# Designing a minibinder against a bacterial nucleotidyltransferase domain

The target was a bacterial protein containing a polymerase beta nucleotidyltransferase domain, and the sequence used may represent only one domain of it.

Target sequence: MGINSVYDGGKEENYNMNIMPVSELIDKVEEICKANGVKRLDLFGSFATGTATDTSDIDFVVYGCEDILELEEALEEIPTLRKIDIFDYENIHNEFLLEDIKKYGKQIY

The binder was a helical miniprotein of 73 residues.

Starting sequence: MDFAEVAELLERLERGEGSYRENARELMSILRRAGEANRSFLAFLASGSDYEEKRRYAKTTQKAADFVEREAQ

Predicted starting complex, target first:
């Protein structure tokens, strides 16, 4: 849980950015994706299969995204050190990845 | 499939060596061939490899393909 203070002299940024609850992070990603015209958002990878650790990347698939680079820039504003991986569904060619998303992905919207 | 070749091309792109556009297209060609071989490769890996490791490999390959395609356009 987030028991660390927002301020601690020389350490304030590390705890605040590293301790964001995953559910809050997902909510912020959803907000930004909607603001950028993304028609559907899926969570996949270790967070969808329940195998994530404290250092795991969080993986999303976006559908109907017109400008993936602009979306990625907007997501960088989220105050987290956790890496956010975004995959543009229309550009996925890897059959393993498509099957993994289909089997274990969790549609957010 | 020769991942040393892919790694070398990615390092050259990061250092700005050679023609960026030509290197990106060569990398895309290699990744497309690897992708088409992927079905038989998946059957081979299923015999004993960690699913999480396979996912990491698939994500890395897709990100490399995305990067190359963006730079070639």
């Amino acid at each position: 849980m987030g028991i660390n203070s927002v301020y601690d002299g020389g350490k304030e940024e590390n705890y605040n950015m590293n301790i964001m609850p995953v559910s809050e992070l997902i909510d912020k990603v959803e907000e930004i994706c909607k603001a950028n015209g993304v028609k559907r958002l899926d969570l996949f990878g270790s967070f969808a299969t329940g195998t994530a650790t404290d250092t795991s990347d969080i993986d999303f698939v976006v559908y109907g995204c017109e400008d993936i680079l602009e979306l990625e820039e907007a997501l960088e504003e989220i105050p987290t050190l956790r890496k956010i991986d975004i995959f543009d569904y229309e550009n996925i060619h890897n059959e393993f990845l498509l099957e993994d998303i289909k089997k274990y992905g969790k549609q957010i919207y | 499939m020769d991942f040393a070749e892919v790694a070398e091309l990615l390092e050259r792109l990061e250092r700005g060596e050679g023609s960026y556009r030509e290197n990106a297209r060569e990398l895309m060609s290699i990744l497309r061939r690897a992708g088409e071989a992927n079905r038989s490769f998946l059957a081979f890996l299923a015999s004993g490899s960690d699913y999480e490791e396979k996912r990491r490999y698939a994500k890395t390959t897709q990100k490399a393909a995305d990067f190359v395609e963006r730079e070639a356009q």

The site on the target combined strand residues, including D59 and D85 to F87, with a loop from N91 to N94 and the helical residues that follow it. The loop bearing F44 and G45 and the helix bearing E72 also contributed.

All structures and outcomes here are predictions, and no change in binding was measured. Each trial made one mutation in the incumbent, the best design up to that point, and was compared with it. The starting design could not be placed on the target with confidence.

## Binder helix 3 and the far end of helix 4

Trial 1 made the mutation S40→V, which was predicted to give a better binder. The design could now be placed on the target, although V40, in helix 3, made no consistent contact with it. Replacing a small polar side chain with a branched hydrophobic one may have altered the binder's own packing, but the contacts did not explain the gain. V40 was carried forward.

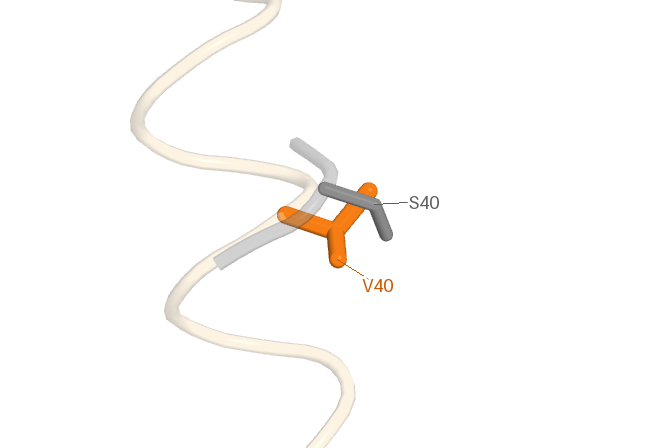
S40→V, with the old binder laid onto the new pose and no target residue near enough to draw; close-ups show the old side chain in gray, the new one in orange and target residues in blue. Only one of the repeated predictions is pictured each time, with dashes for its possible hydrogen bonds; a bond that most other predictions lack is treated as absent in the text.

In trial 2, the D66→N variant was expected to be better able to bind the target. Both side chains, late in helix 4, only grazed the target's N91. Asparagine is about the size of aspartate, but it is neutral and can donate hydrogen bonds. Removing a negative charge may have helped against this acidic target, though no new contact appeared to confirm it. N66 was retained.

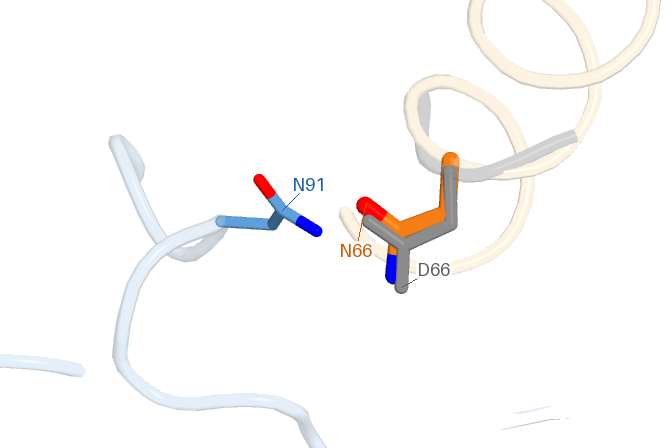
D66→N beside the target's N91.

With S47→R in trial 3, the predicted interface was worse than the incumbent's. Neither side chain at this helix 3 position kept in touch with the target. Elsewhere, the binder's K63 gained a hydrogen bond to the backbone of the target's I86, lost a salt bridge with D85, and moved away from the like charge of K83. This mixture of changes gave no clear reason for the decline, and S47 stayed.

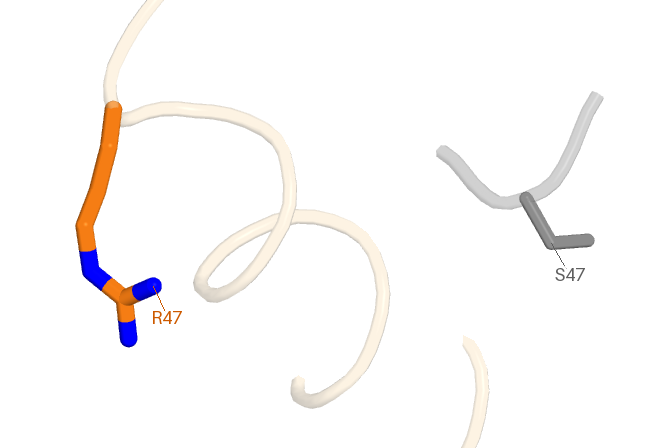
S47→R, with the old binder laid onto the new pose and no target residue within drawing range.

## The middle of binder helix 4

Trial 4 tested Q62→H, which was predicted to bind far more loosely than the incumbent. Q62 had lain against the target's F87, I92 and L97 while hydrogen bonding to the backbone of N91, H93 and N94. With histidine, no reliable placement was found. Glutamine carries a donor and an acceptor at the end of a flexible chain, which suits the fixed backbone groups of a loop. Histidine can also form hydrogen bonds, but its rigid ring probably could not match that geometry. Q62 was kept.

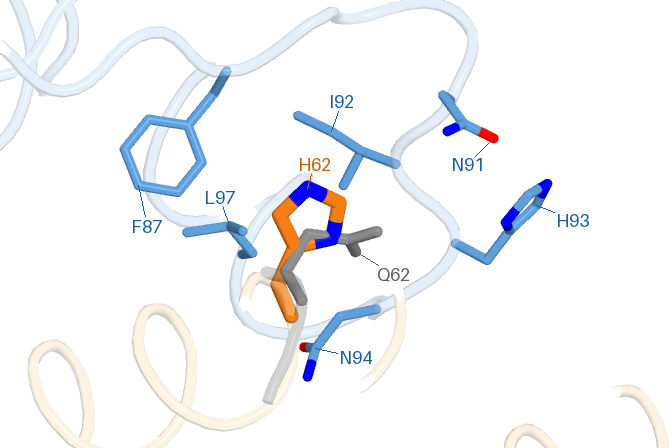
Q62→H among the target's F87, N91, I92, H93, N94 and L97.

In trial 5, A58→Y made for a much worse binder in the prediction. The methyl group of A58 had rested on the target's F96 and L97, and its backbone had formed a hydrogen bond with N94. The tyrosine variant had no dependable pose. A hydrophobic patch can look like an invitation to add a ring, but the helix probably lay too close to the target here to leave room for one. The mutation was discarded.

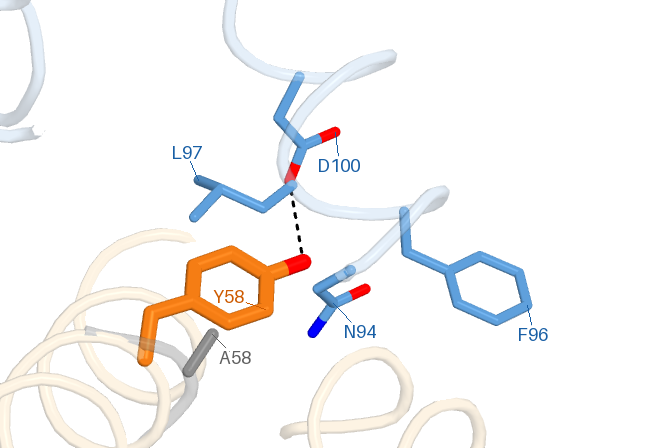
A58→Y with the target's N94, F96, L97 and D100.

The K59→F variant of trial 6 was expected to be far less able to bind. The binder's K59 had packed against the target's D59 and F87 and formed salt bridges with D59 and D85. Lysine suited this spot in two ways, since its hydrocarbon stem could lie along an aromatic ring while its charged tip met the carboxylates. Phenylalanine offered hydrophobic surface without the charge, and the binder's position became uncertain. K59 remained.

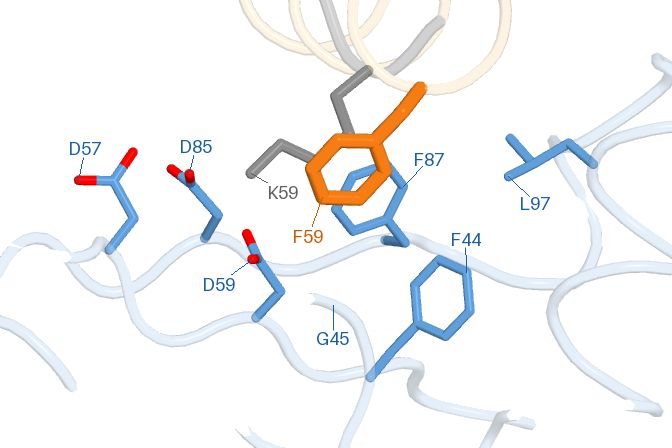
K59→F with nearby target residues, including F44, D59, D85 and F87.

Trial 7 put K59→Y at the same position, and the predicted interface was again far worse than the incumbent's. Tyrosine has a hydroxyl that could in principle bond to an aspartate, yet this variant could not be placed reliably either, and it was dropped. Together, the two trials suggested that the target's acidic pair favored a flexible, positive side chain. They did not separate the loss of charge from the added width of a ring.

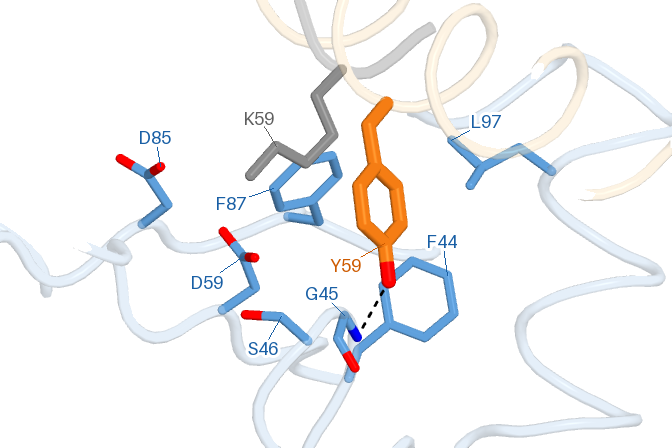
K59→Y with nearby target residues, including F44, D59, D85 and F87.

## The start of binder helix 4 and an outlying loop

Trial 8 introduced Y51→F, for which the modelled binding was far looser than the incumbent's. Y51, early in helix 4, had packed against the target's F96, D100 and Y104 and formed a hydrogen bond with D100. Phenylalanine kept the ring and removed only the hydroxyl, yet the pose was no longer dependable. So small a change pointed to the hydrogen bond with D100 as an important anchor. Y51 was kept.

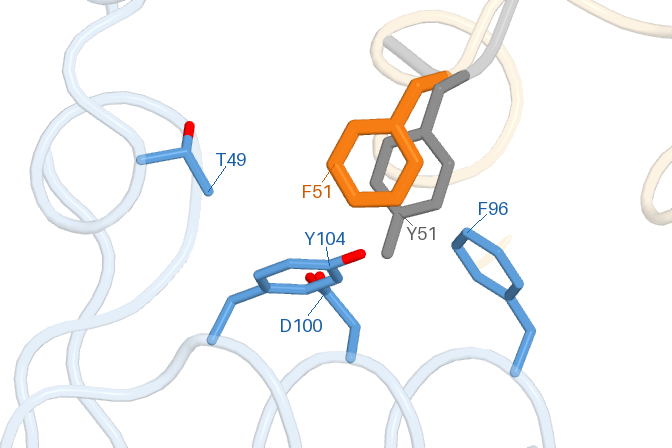
Y51→F beside the target's T49, F96, D100 and Y104.

In trial 9, E36→D yielded a better predicted binder. The mutation shortened a loop side chain by one methylene group and preserved its charge. Neither residue made lasting contact with the target, so the interface offered no explanation. Aspartate often stabilizes turns and the starts of helices, and an effect on the binder's own shape was one possibility. D36 joined V40 and N66 in the incumbent.

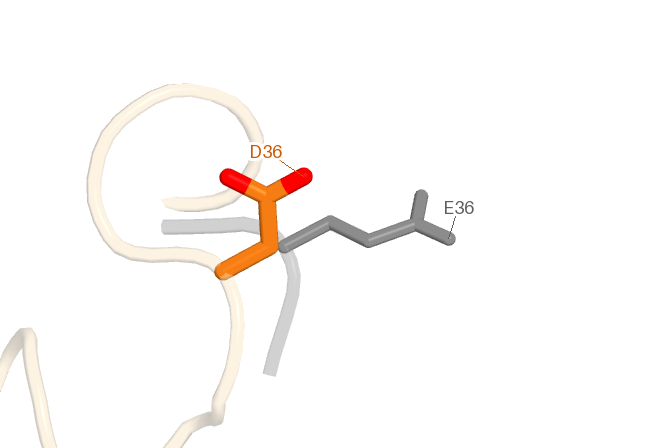
E36→D, with no target residue close enough to be drawn.

The Y51→N variant of trial 10 was predicted to be much less able to bind the target, and it could not be positioned with confidence. Asparagine retained a polar group but gave up the ring that had met the target's F96 and Y104, and it was probably too short to reach D100 as tyrosine had. Read alongside Y51→F, this suggested that neither a ring nor a polar group sufficed alone. Tyrosine, which holds a hydroxyl at the far end of a ring, stayed in place.

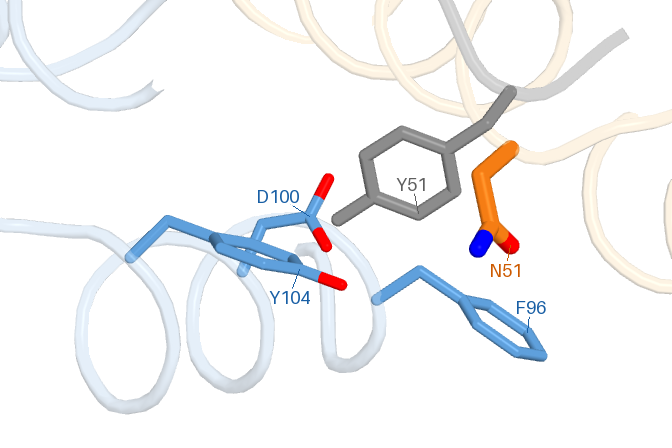
Y51→N near the target's F96, D100 and Y104.

## Around the target's F96 and D100

With A58→L in trial 11, the computed interface was far worse than the incumbent's. Leucine still packed against the target's F96 and L97, but its backbone no longer formed the hydrogen bond with N94. The binder's Y51 and K54 lost their contacts with F96, and Q62 lost its hydrogen bond to the backbone of H93. Meanwhile, in helix 3, F41 and L42 came to touch F96, and N38 reached E95.

This pattern suggested that the larger side chain had shifted the binder, creating contacts along helix 3 at the expense of those along helix 4. Both leucine and tyrosine therefore pointed to a shortage of space at position 58, and alanine was retained.

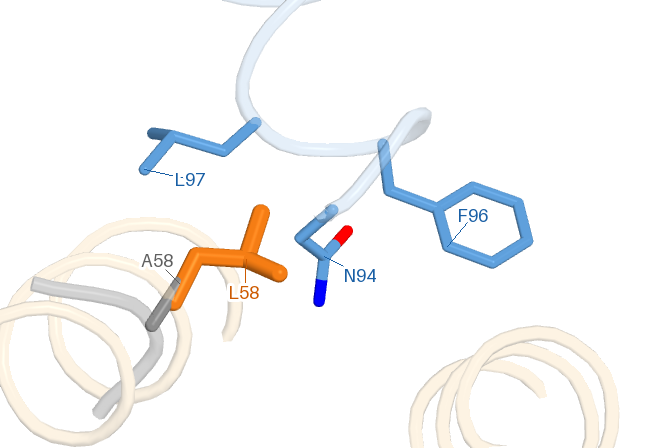
A58→L against the target's N94, F96 and L97.

Trial 12 tested K54→R, whose predicted binding was probably indistinguishable from the incumbent's. Arginine lay against the target's F96, as lysine had, and the neighboring binder residue R55 gained a hydrogen bond to the target's T49. Either long, positive side chain seemed able to supply the packing, and the extra bond brought no evident benefit. The incumbent kept K54.

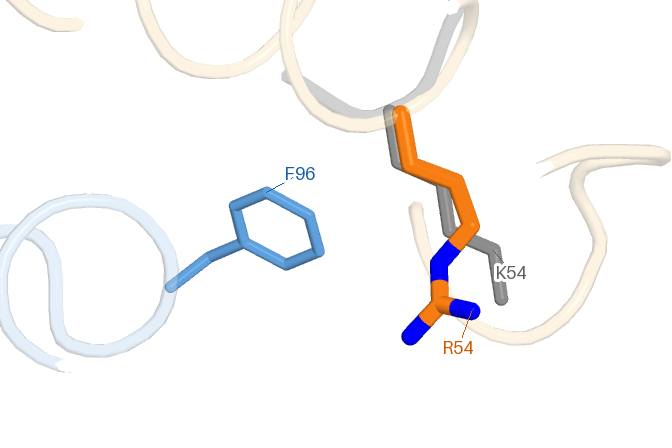
K54→R beside the target's F96.

In trial 13, R55→E was predicted to make a far worse binder. R55 had packed against the target's G45, F96 and D100 and formed a salt bridge with D100. The glutamate variant had no trustworthy pose. Reversing the charge would have replaced attraction to D100 with repulsion, and the shorter side chain would also have offered less packing surface. R55 was preserved.

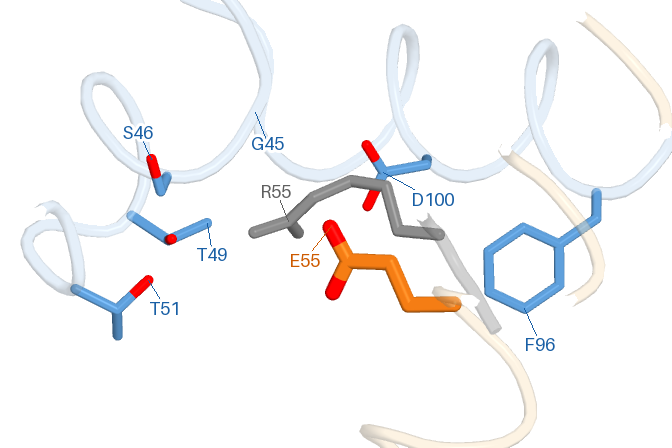
R55→E, with the variant laid onto the earlier design's pose near target residues including G45, T49, F96 and D100.

## Binder helix 1 and the flanks of Q62

The F3→H variant of trial 14 was expected to be better able to bind. Position 3 lay in helix 1, and neither ring made a persistent contact with the target. The changes appeared in helix 3, where N38 gained a hydrogen bond to the backbone of the target's E95 and L42 began to pack against F96. The more polar ring may have adjusted how the helices sat together, although any such link was indirect. H3 was carried forward.

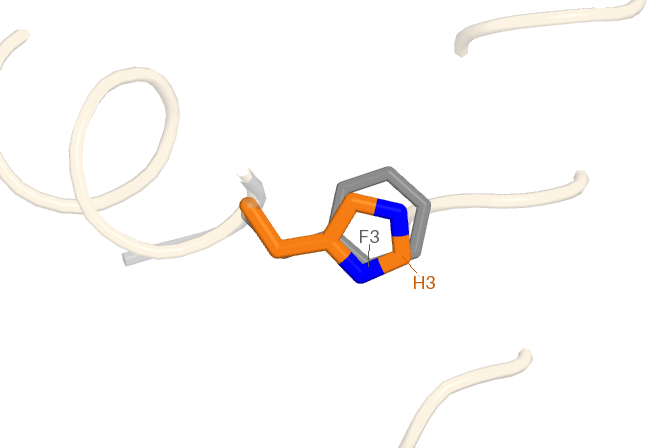
F3→H, with no target residue near enough to appear.

With T61→Y in trial 15, the predicted interface was better than the incumbent's. T61, in helix 4, had made no regular contact, whereas tyrosine reached the target's N94 and packed against it. The binder's N38 exchanged its hydrogen bond with E95 for packing against H93, and R55 packed against D100. The binder's K63 gained a hydrogen bond to the backbone of I86 while leaving D85 and K83.

Those same K63 changes had accompanied a decline in trial 3, so they were unlikely to explain the gain alone. More plausibly, position 61 had room for a large ring that extended the contact surface. Y61 was retained.

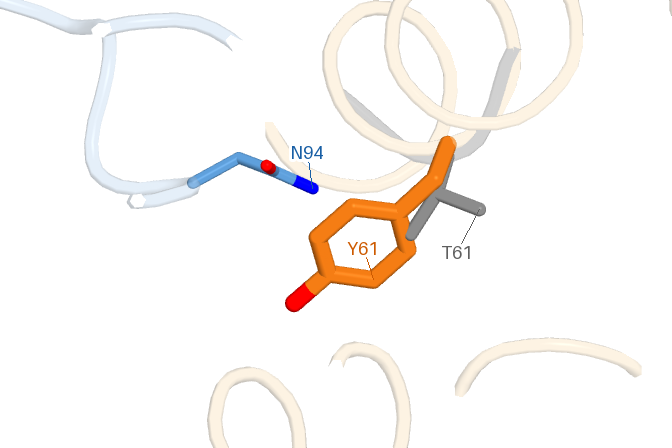
T61→Y next to the target's N94.

Trial 16 made K63→I, which was computed to bind far more loosely than the incumbent. K63 had formed a salt bridge with the target's E72, hydrogen bonded to the backbone of I86 and packed against F87. The isoleucine variant could not be placed with any certainty. Short, branched and uncharged, isoleucine probably lacked both the reach and the polar tip needed here. K63 stayed.

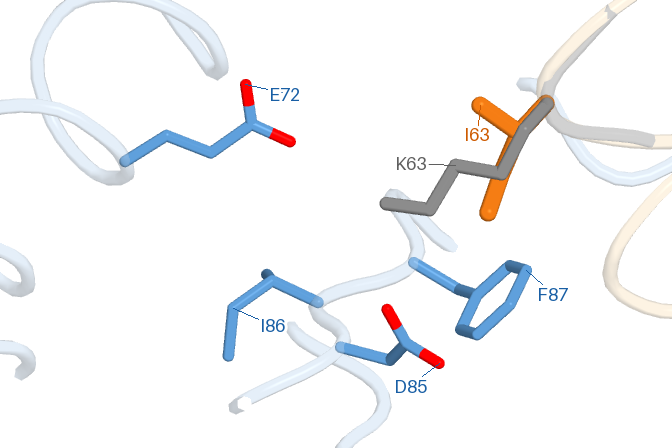
K63→I, with the variant laid onto the earlier design's pose beside the target's E72, D85, I86 and F87.

## The assembled interface

The best design was the one from trial 15, carrying F3→H + E36→D + S40→V + T61→Y + D66→N.

Final sequence: MDHAEVAELLERLERGEGSYRENARELMSILRRAGDANRVFLAFLASGSDYEEKRRYAKTYQKAANFVEREAQ

It was predicted to bind far better than the starting design, and its interface was modelled with confidence. Helix 4 supplied most of the contacts. At its far end, N66 now hydrogen bonded to the backbone of the target's N91, and R70 packed against L69. From helix 3, the binder's N38, F41, L42 and L45 covered the target's H93 to F96.

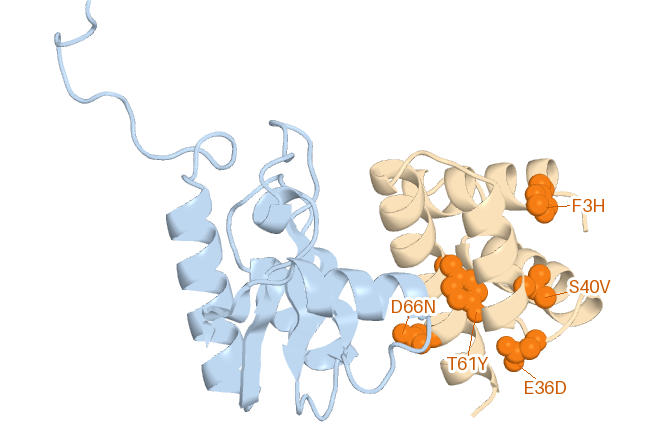
The whole final complex, with the target in pale blue, the binder in pale orange and side chains that differ from the start as orange spheres.

## What the target favored

The predictions favored a helix that combined hydrophobic packing with well-placed polar groups. On the binder, Y51 supplied a ring for the target's F96 and Y104 and a hydroxyl for D100, while Q62 supplied a flexible amide for the backbone of the N91 to N94 loop. Long, positive side chains were preferred at binder positions 55, 59 and 63, facing the target's D100, D59 and E72, respectively. Position 58 called for a small residue against F96 and L97, and position 54 accepted lysine or arginine.

The predicted gains came around and away from this core, with tyrosine at 61, a neutral amide at 66, and three mutations that made no steady target contact themselves. The predictions argued against enlarging A58, removing the ring or hydroxyl of Y51, replacing Q62 with histidine, reversing the charge of R55, or trading K59 or K63 for an aromatic or hydrophobic side chain.